# Side-chain swaps in a minibinder against a ChlI/MoxR AAA lid domain-containing protein

The target is a ChlI/MoxR AAA lid domain-containing protein from Planctomycetales.

Target sequence: MTADEIVQLQQMVRRVPIAPHVIHFALRLVRATRVEEDDVPELVREWVSWGAGPRGVQYLLLAGKARAVLEGRFFVTTDDIKAVAKPVLRHRVITNYSAESSGITPDAVVERLLDELPDRRPGDEVAASVKQALTG

Starting binder sequence: NALSLLKSLFHGDEKGAIKYAKRSIKTMKEHAGDDFDSPEDREVRKESFAFMAELLQEFIKKAKDPESRARFKELLKALREFVREFEAANAQ

Predicted structure:
């Protein structure tokens, strides 16, 4: 694959639309890593020192779009987000000393969050602003 | 453009592009009900259908092989039939 072909694929990927509920799922996942948020899961309070930010959401959506295209789809599903979650968030979620001592990795934290978080909630049909949702 | 992007995916293989488009239409039909919870979800799906139709039109325009061109036309027809069914189901 040439550099020109890579650029063209990237342009195609960026055009893939995403339904609001998929964007909300990506937002929920990133927000769940942020220890300062009010209702974060206990595992995050216990193991995470620094959560992912708005760029984490942007890369989840972009990587999800890329996965969809490679699979022959021009729409993104929550399964696409789940599939790219570990590699996207691995370097954006920083575990604390307790986690290091216990052998808990960022990947393990992400996996547990994916198991606990709902794919859809009431209100997910409303358009989302990634910037506004993570301002704070 | 769209044809250049699909050529990159399939290395200029029109048979590969046909297979990809056929799989895409099948996949979109299988997932048609998954995102019908809101008007916004439905509009996103219409956008993806329109994008696929644009790609198929470019394939028809630039196809070198008459058999491949005919296959792309068949796929575009199938997509348009599905879009009509999709829109009828969402009018309720």
């Amino acid at each position: 694959m040439t550099a020109d072909e890579i650029v063209q694929l990237q342009q195609m990927v960026r055009r893939v639309p995403i339904a609001p509920h998929v964007i909300h799922f990506a937002l929920r996942l990133v927000r769940a890593t942020r220890v300062e948020e009010d209702d974060v899961p206990e595992l995050v309070r216990e193991w995470v020192s620094w959560g992912a930010g708005p760029r984490g959401v942007q890369y989840l959506l972009l990587a999800g779009k890329a996965r969809a295209v490679l699979e022959g789809r021009f729409f993104v599903t929550t399964d696409d987000i789940k599939a790219v979650a570990k590699p996207v968030l691995r370097h954006r979620v920083i575990t604390n000393y307790s986690a290091e001592s216990s052998g808990i990795t960022p990947d393990a934290v992400v996996e547990r969050l994916l198991d606990e978080l709902p794919d859809r909630r009431p209100g997910d049909e409303v358009a989302a602003s990634v910037k506004q949702a993570l301002t704070g | 453009n769209a044809l250049s992007l699909l050529k990159s995916l399939f290395h200029g293989d029109e048979k590969g592009a046909i297979k990809y488009a056929k799989r895409s239409i099948k996949t979109m039909k299988e997932h048609a009900g998954d995102d019908f919870d809101s008007p916004e979800d439905r509009e996103v799906r219409k956008e993806s259908f329109a994008f696929m139709a644009e790609l198929l039109q470019e394939f028809i325009k630039k196809a070198k092989d008459p058999e491949s061109r005919a296959r792309f036309k068949e796929l575009l027809k199938a997509l348009r039939e599905f879009v009509r069914e999709f829109e009828a189901a969402n009018a309720q």

All structures and binding outcomes here are computed predictions, and none has been tested experimentally.

## Round 1: Y20→R/R23→E

The predicted verdict on Y20→R/R23→E is reduced binding. In the starting binder, Y20 of helix 2 hydrogen-bonds to the backbone of target V69 and rests against target G72 and F74, while R23 only grazes target L70, E71 and G72. The variant cannot be placed reliably. Losing the tyrosine ring and hydroxyl is a plausible cause, though R23→E may contribute.

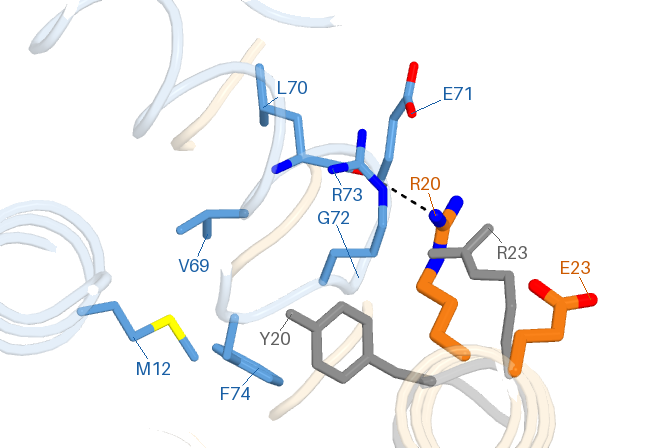
Y20→R/R23→E near target V69, L70, E71, G72 and F74, with old side chains gray, new ones orange and target residues blue. Here and below, any dashes link polar atoms that lie close in one sampled model; the text goes by what most predictions agree on, which may be fewer bonds.

## Round 2: S48→R/M52→L

For the binder carrying S48→R/M52→L, predicted association is disfavored relative to the current lead, still the starting design. Both original residues sit in helix 3 against target F74. No dependable pose emerges, but a long, charged arginine may fit poorly where a small serine meets an aromatic ring.

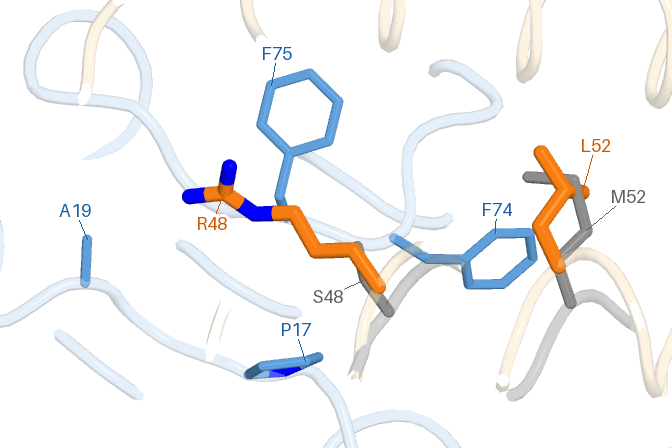
S48→R/M52→L near target P17, A19, F74 and F75.

## Round 3: D37→E/V44→I

D37→E/V44→I is predicted to weaken binding. Binder D37 lies in a loop without lasting target contact, whereas V44 of helix 3 lies against target P17 and A19. Isoleucine might crowd that spot, but the variant's placement is too uncertain to tell.

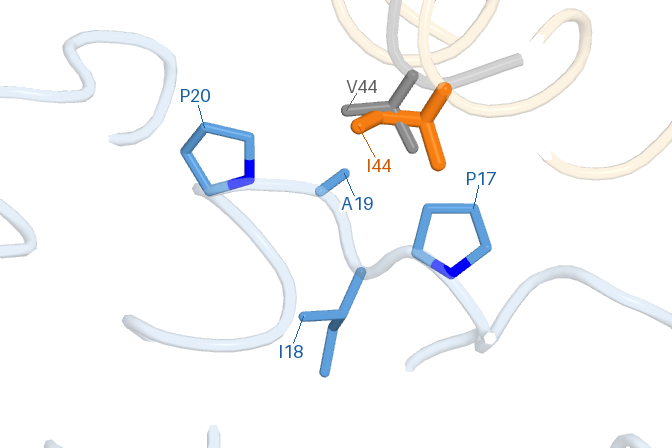
V44→I near target P17, I18, A19 and P20.

## Round 4: S8→E/L9→H/Y20→W/D41→G

Given S8→E/L9→H/Y20→W/D41→G, the model expects diminished binding. Binder S8 (helix 1) and D41 (helix 3) only brush the target, while L9 contacts target M12. Tryptophan keeps an aromatic ring at position 20 but lacks the hydroxyl, and glycine can destabilize a helix. With no trustworthy pose, these possibilities cannot be separated.

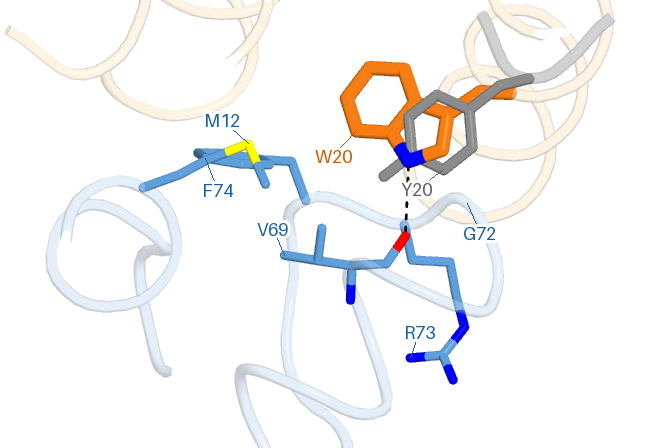
Y20→W near target M12, V69, G72 and F74.

## Round 5: L9→M/S24→A/H31→Q/F51→A

L9→M/S24→A/H31→Q/F51→A yields a weaker binder in the prediction. In the lead, S24 hydrogen-bonds to the backbone of target G72, H31 meets target F75, and F51 of helix 3 covers target M12, R15 and F74. The new pose is unresolved. Shrinking F51 removes considerable nonpolar surface, a likely cost that is not tested alone.

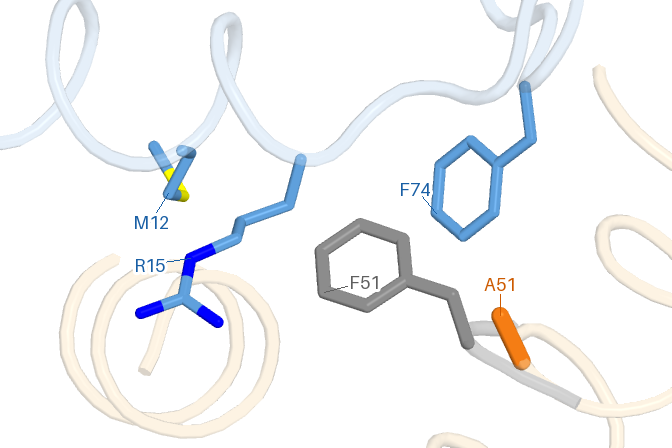
F51→A near target M12, R15 and F74.

## Round 6: L9→A/D34→E

The computed verdict on L9→A/D34→E is improved binding, and this becomes the current lead. Alanine gives up the contact of L9 with target M12, and position 34 in helix 2 has no persistent contact before or after. Elsewhere, binder L3 gains target L70, D35 gains a backbone hydrogen bond to target R120, and H31 loses target F75. The swapped residues' own contacts do not explain the gain, which may reflect a shift in how the binder sits.

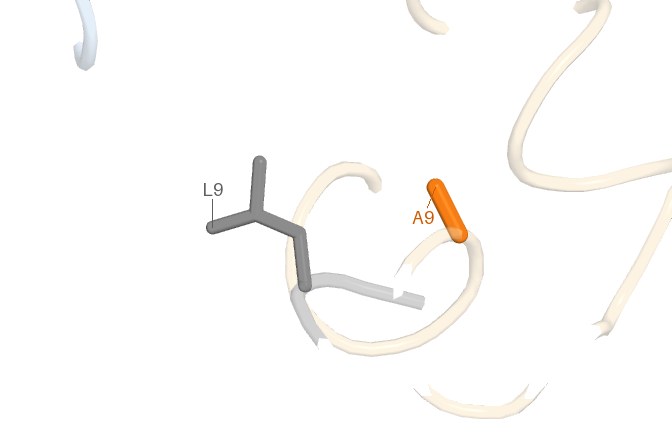
L9→A with the old binder overlaid on the new pose, where no target residue is near enough to draw.

## Round 7: S24→N/M28→V

With S24→N/M28→V, predicted association is strongly disfavored relative to the current lead. These helix 2 positions face a target loop, S24 bonding to the G72 backbone and M28 lying against F74 and F75. The model finds no reliable arrangement. Valine has less reach than methionine, and both replacements suit helices poorly, which may matter here.

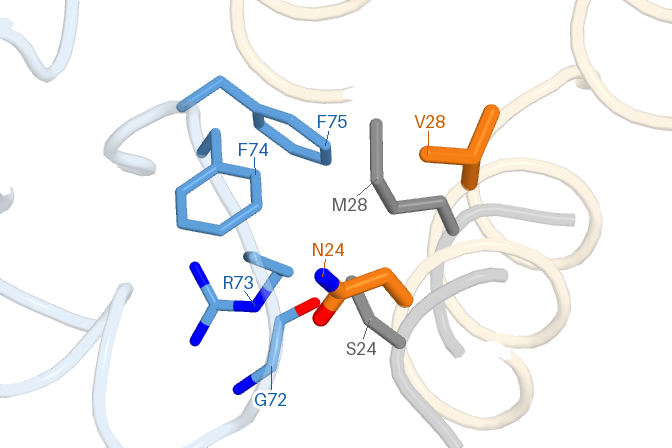
S24→N/M28→V near target G72, R73, F74 and F75.

## Round 8: F10→Y/E54→D

F10→Y/E54→D is expected to weaken binding sharply. Binder F10 of helix 1 lies along target helix residues E5, Q8 and L9, and E54 of helix 3 forms a salt bridge with target R15. The variant has no well-defined pose. An added hydroxyl could be awkward to bury, and the shorter aspartate could struggle to reach the arginine.

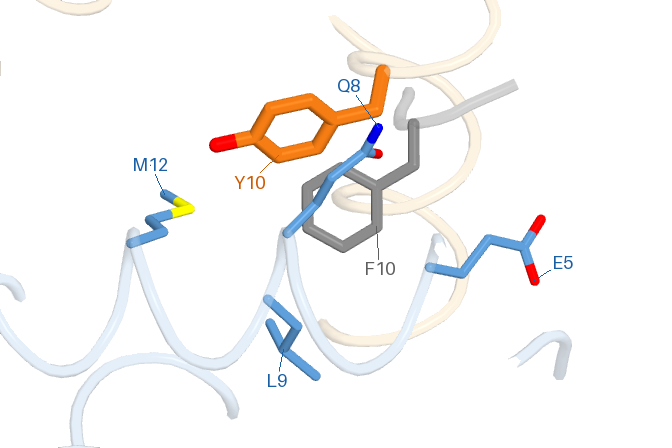
F10→Y near target E5, Q8, L9 and M12.

## Round 9: K7→M/S48→M

Given K7→M/S48→M, the model expects greatly diminished binding. Binder K7 in helix 1 contacts target M1, and S48 now hydrogen-bonds to the backbone of target F74 while touching F74 and F75. Methionine cannot supply that side-chain bond. The pose is again uncertain, but together with round 2 this suggests that position 48 needs a small polar residue.

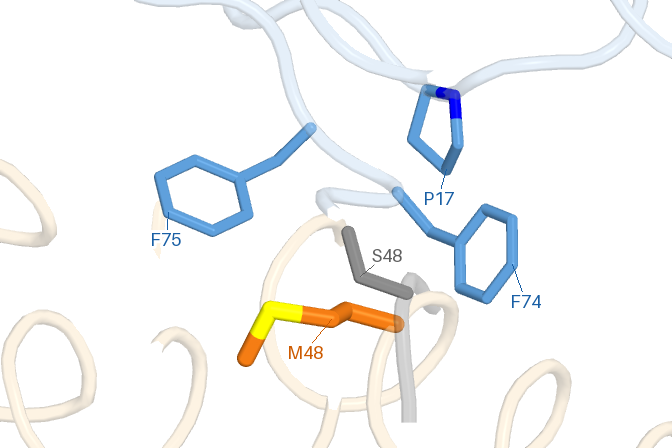
S48→M near target P17, F74 and F75.

## Round 10: S24→V/S38→Y/M52→W/L55→D

S24→V/S38→Y/M52→W/L55→D leaves a design predicted to bind more weakly. V24 trades the hydrogen bond to target G72 for packing on G72 and F74, and W52 keeps contact with F74. Loop residue 38, formerly grazing target R120, now meets target H21 and R120 and bonds to the R120 and R121 backbone. D55 in helix 3 pairs with target R15 but abandons the leucine's contacts with target M12 and F74, and binder Y20 also loses F74. The new polar contacts may not repay the lost nonpolar cover.

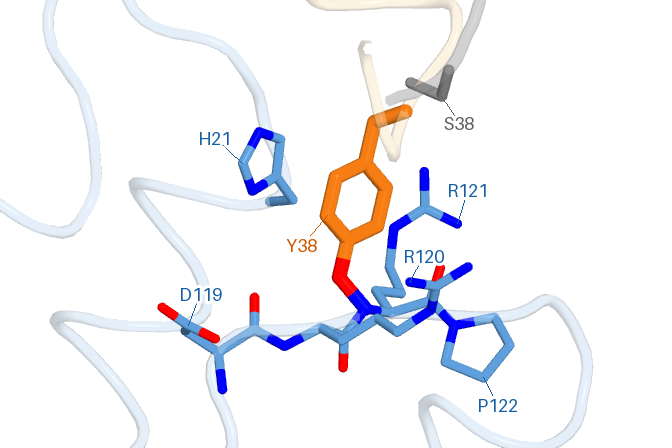
S38→Y near target H21, R120 and R121.

## Round 11: L3→A/D35→Y

The predicted verdict on L3→A/D35→Y is improved binding, making this the current lead. A3 in helix 1 stays against target L70 and adds a backbone-to-backbone hydrogen bond with it, perhaps because the smaller residue allows a closer approach. At the end of helix 2, Y35 gives up the aspartate's polar links to target H21, T78 and R120, including a salt bridge, and lies against target F75 and T77. Binder F36 also gains F75, so aromatic packing may suit this patch better than charge.

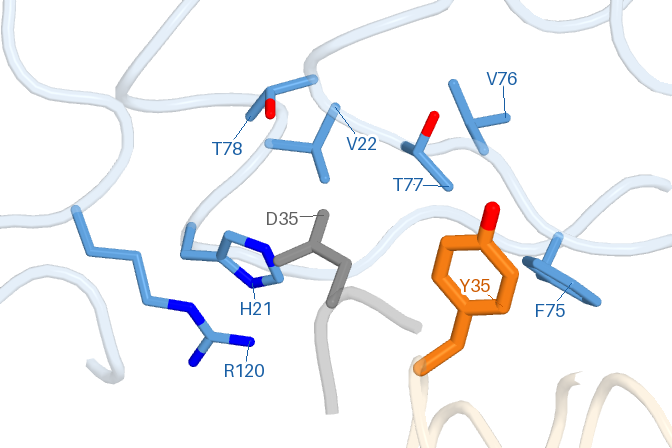
D35→Y near target H21, F75, T77, T78 and R120.

## Round 12: A2→Y/F10→H/F51→L/L55→V

For the binder carrying A2→Y/F10→H/F51→L/L55→V, modelled association is about on par with the current lead, which is kept. Position 2 moves from target E71 to L62, H10 loses the phenylalanine's hold on the target helix, and A3 leaves target L70. L51 exchanges target M12 for V16 while keeping R15 and F74, and V55 adds M12 to its F74 contact. Gains on helix 3 may offset losses on helix 1.

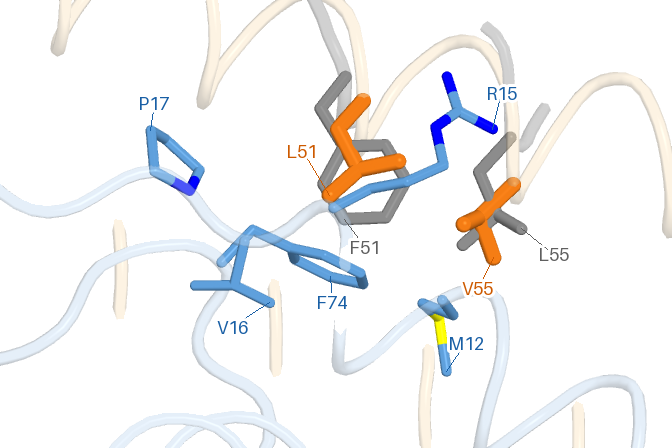
F51→L/L55→V near target M12, R15, V16 and F74.

## Round 13: Y20→F/M52→T

The expected effect of Y20→F/M52→T is to weaken binding greatly. F20 still touches target F74 but loses G72 and the hydrogen bond to the V69 backbone. T52 retains target F74, while binder A3 and M28 lose packing on target L70 and F75, respectively. Phenylalanine differs from tyrosine only by the hydroxyl, so that bond is the main suspect, although M52→T could share the cost.

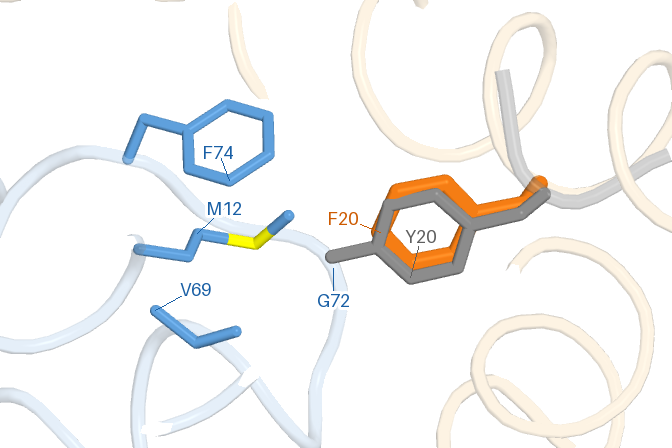
Y20→F near target V69, G72 and F74.

## Round 14: F51→L/M52→T

Given F51→L/M52→T, the model expects improved binding, and the pair is carried forward. L51 again exchanges target M12 for V16, and T52 only skims target F74. Binder R23 gains a bond to the backbone of target E71, while L6 and H11 lose target M12 and E5, respectively. Leucine may fit better beside the smaller threonine. Because M52→T is tolerated here, Y20→F looks more likely to have caused the previous loss.

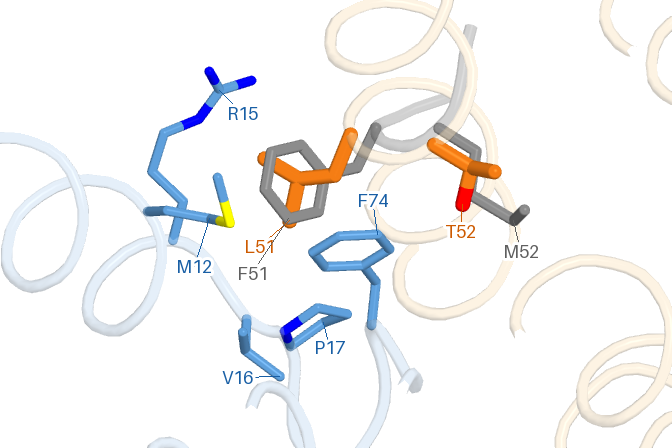
F51→L/M52→T near target M12, R15, V16 and F74.

## Round 15: N1→S/L5→A/S24→L/T27→N

N1→S/L5→A/S24→L/T27→N gives a stronger predicted binder and a new lead. Positions 1 and 5 make no stable target contact before or after. In helix 2, L24 replaces the serine's hydrogen bond with packing across target G72, R73 and F74, while N27 keeps R73 and bonds to the backbone of target E71 and G72, as R23 lets go of E71. Binder F10 gains target M12, and H11 regains E5. Leucine may cover the loop while asparagine satisfies its backbone, though neither swap is isolated.

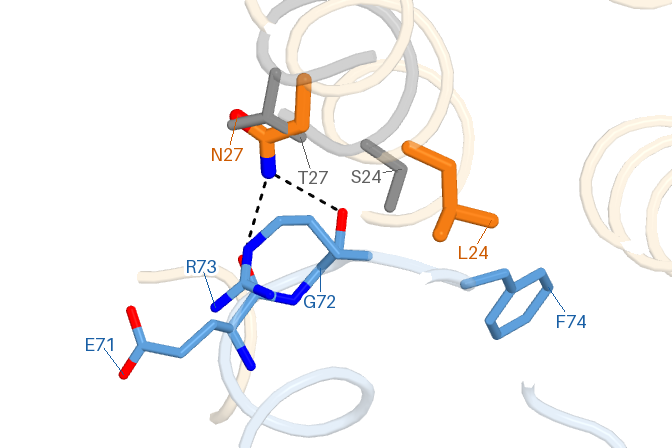
S24→L/T27→N near target E71, G72, R73 and F74.

## Round 16: Y20→W/L24→Y/F36→M/V44→T

The computed verdict on Y20→W/L24→Y/F36→M/V44→T is much reduced binding, so the lead stands. W20 contacts target F74 in place of V69 and G72, and M36 in the binder loop loses target F75. Y24 keeps the leucine's partners, and T44 adds target I18 to P17 and A19 but brings a hydroxyl to a nonpolar patch. Helix 1 also loses contacts with target E5, L70 and E71. The missing Y20 bond is again a plausible contributor.

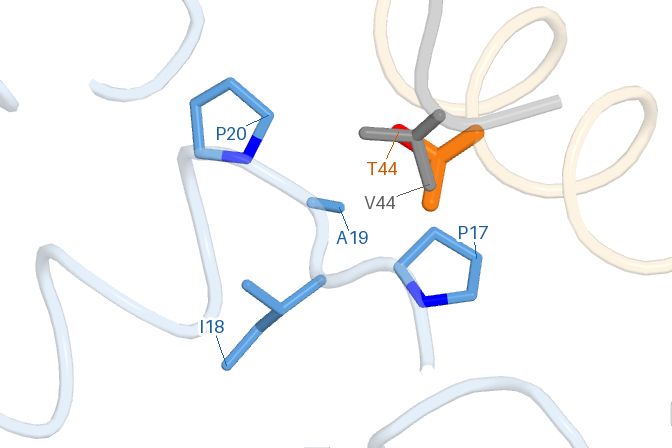
V44→T near target P17, I18, A19 and P20.

## The final design

The best design is the round 15 lead, which carries the swaps from rounds 6, 11, 14 and 15. Its interface is modelled with confidence, and it is predicted to bind far better than the start.

Final binder sequence: SAASALKSAFHGDEKGAIKYAKRLIKNMKEHAGEYFDSPEDREVRKESFALTAELLQEFIKKAKDPESRARFKELLKALREFVREFEAANAQ

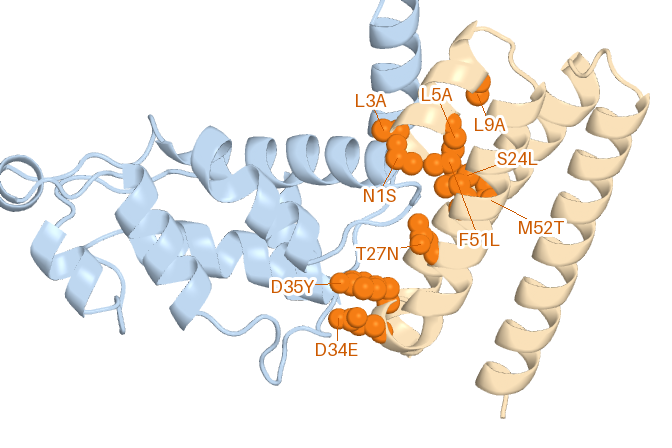
The whole final complex, with the target pale blue, the binder pale orange and side chains that differ from the start as orange spheres.

## What the predictions favor against this target

The predictions favor a binder that covers the target's G72–F75 loop and hydrogen-bonds to the backbone in and beside it. Binder Y20 bonds to target V69, N27 to E71 and G72, and S48 to F74. Nonpolar L24, L51 and L55 surround target F74, while H31, Y35 and F36 meet target F75.

Around this center, the favored design has a small A3 against target L70, an aromatic F10 on the target's first helix, a compact nonpolar V44 on target P17 and A19, and the long acidic E54 paired with target R15.

The predictions argue most consistently against replacing Y20, even with another aromatic, or putting a long side chain at position 48. Shortening E54, changing V44, cutting position 51 to alanine and charging position 55 also appear only in poorer designs. All of these came with other swaps, so each caution is an inference. Added polar contacts do not ensure better predicted binding, particularly when they displace nonpolar packing near target F74.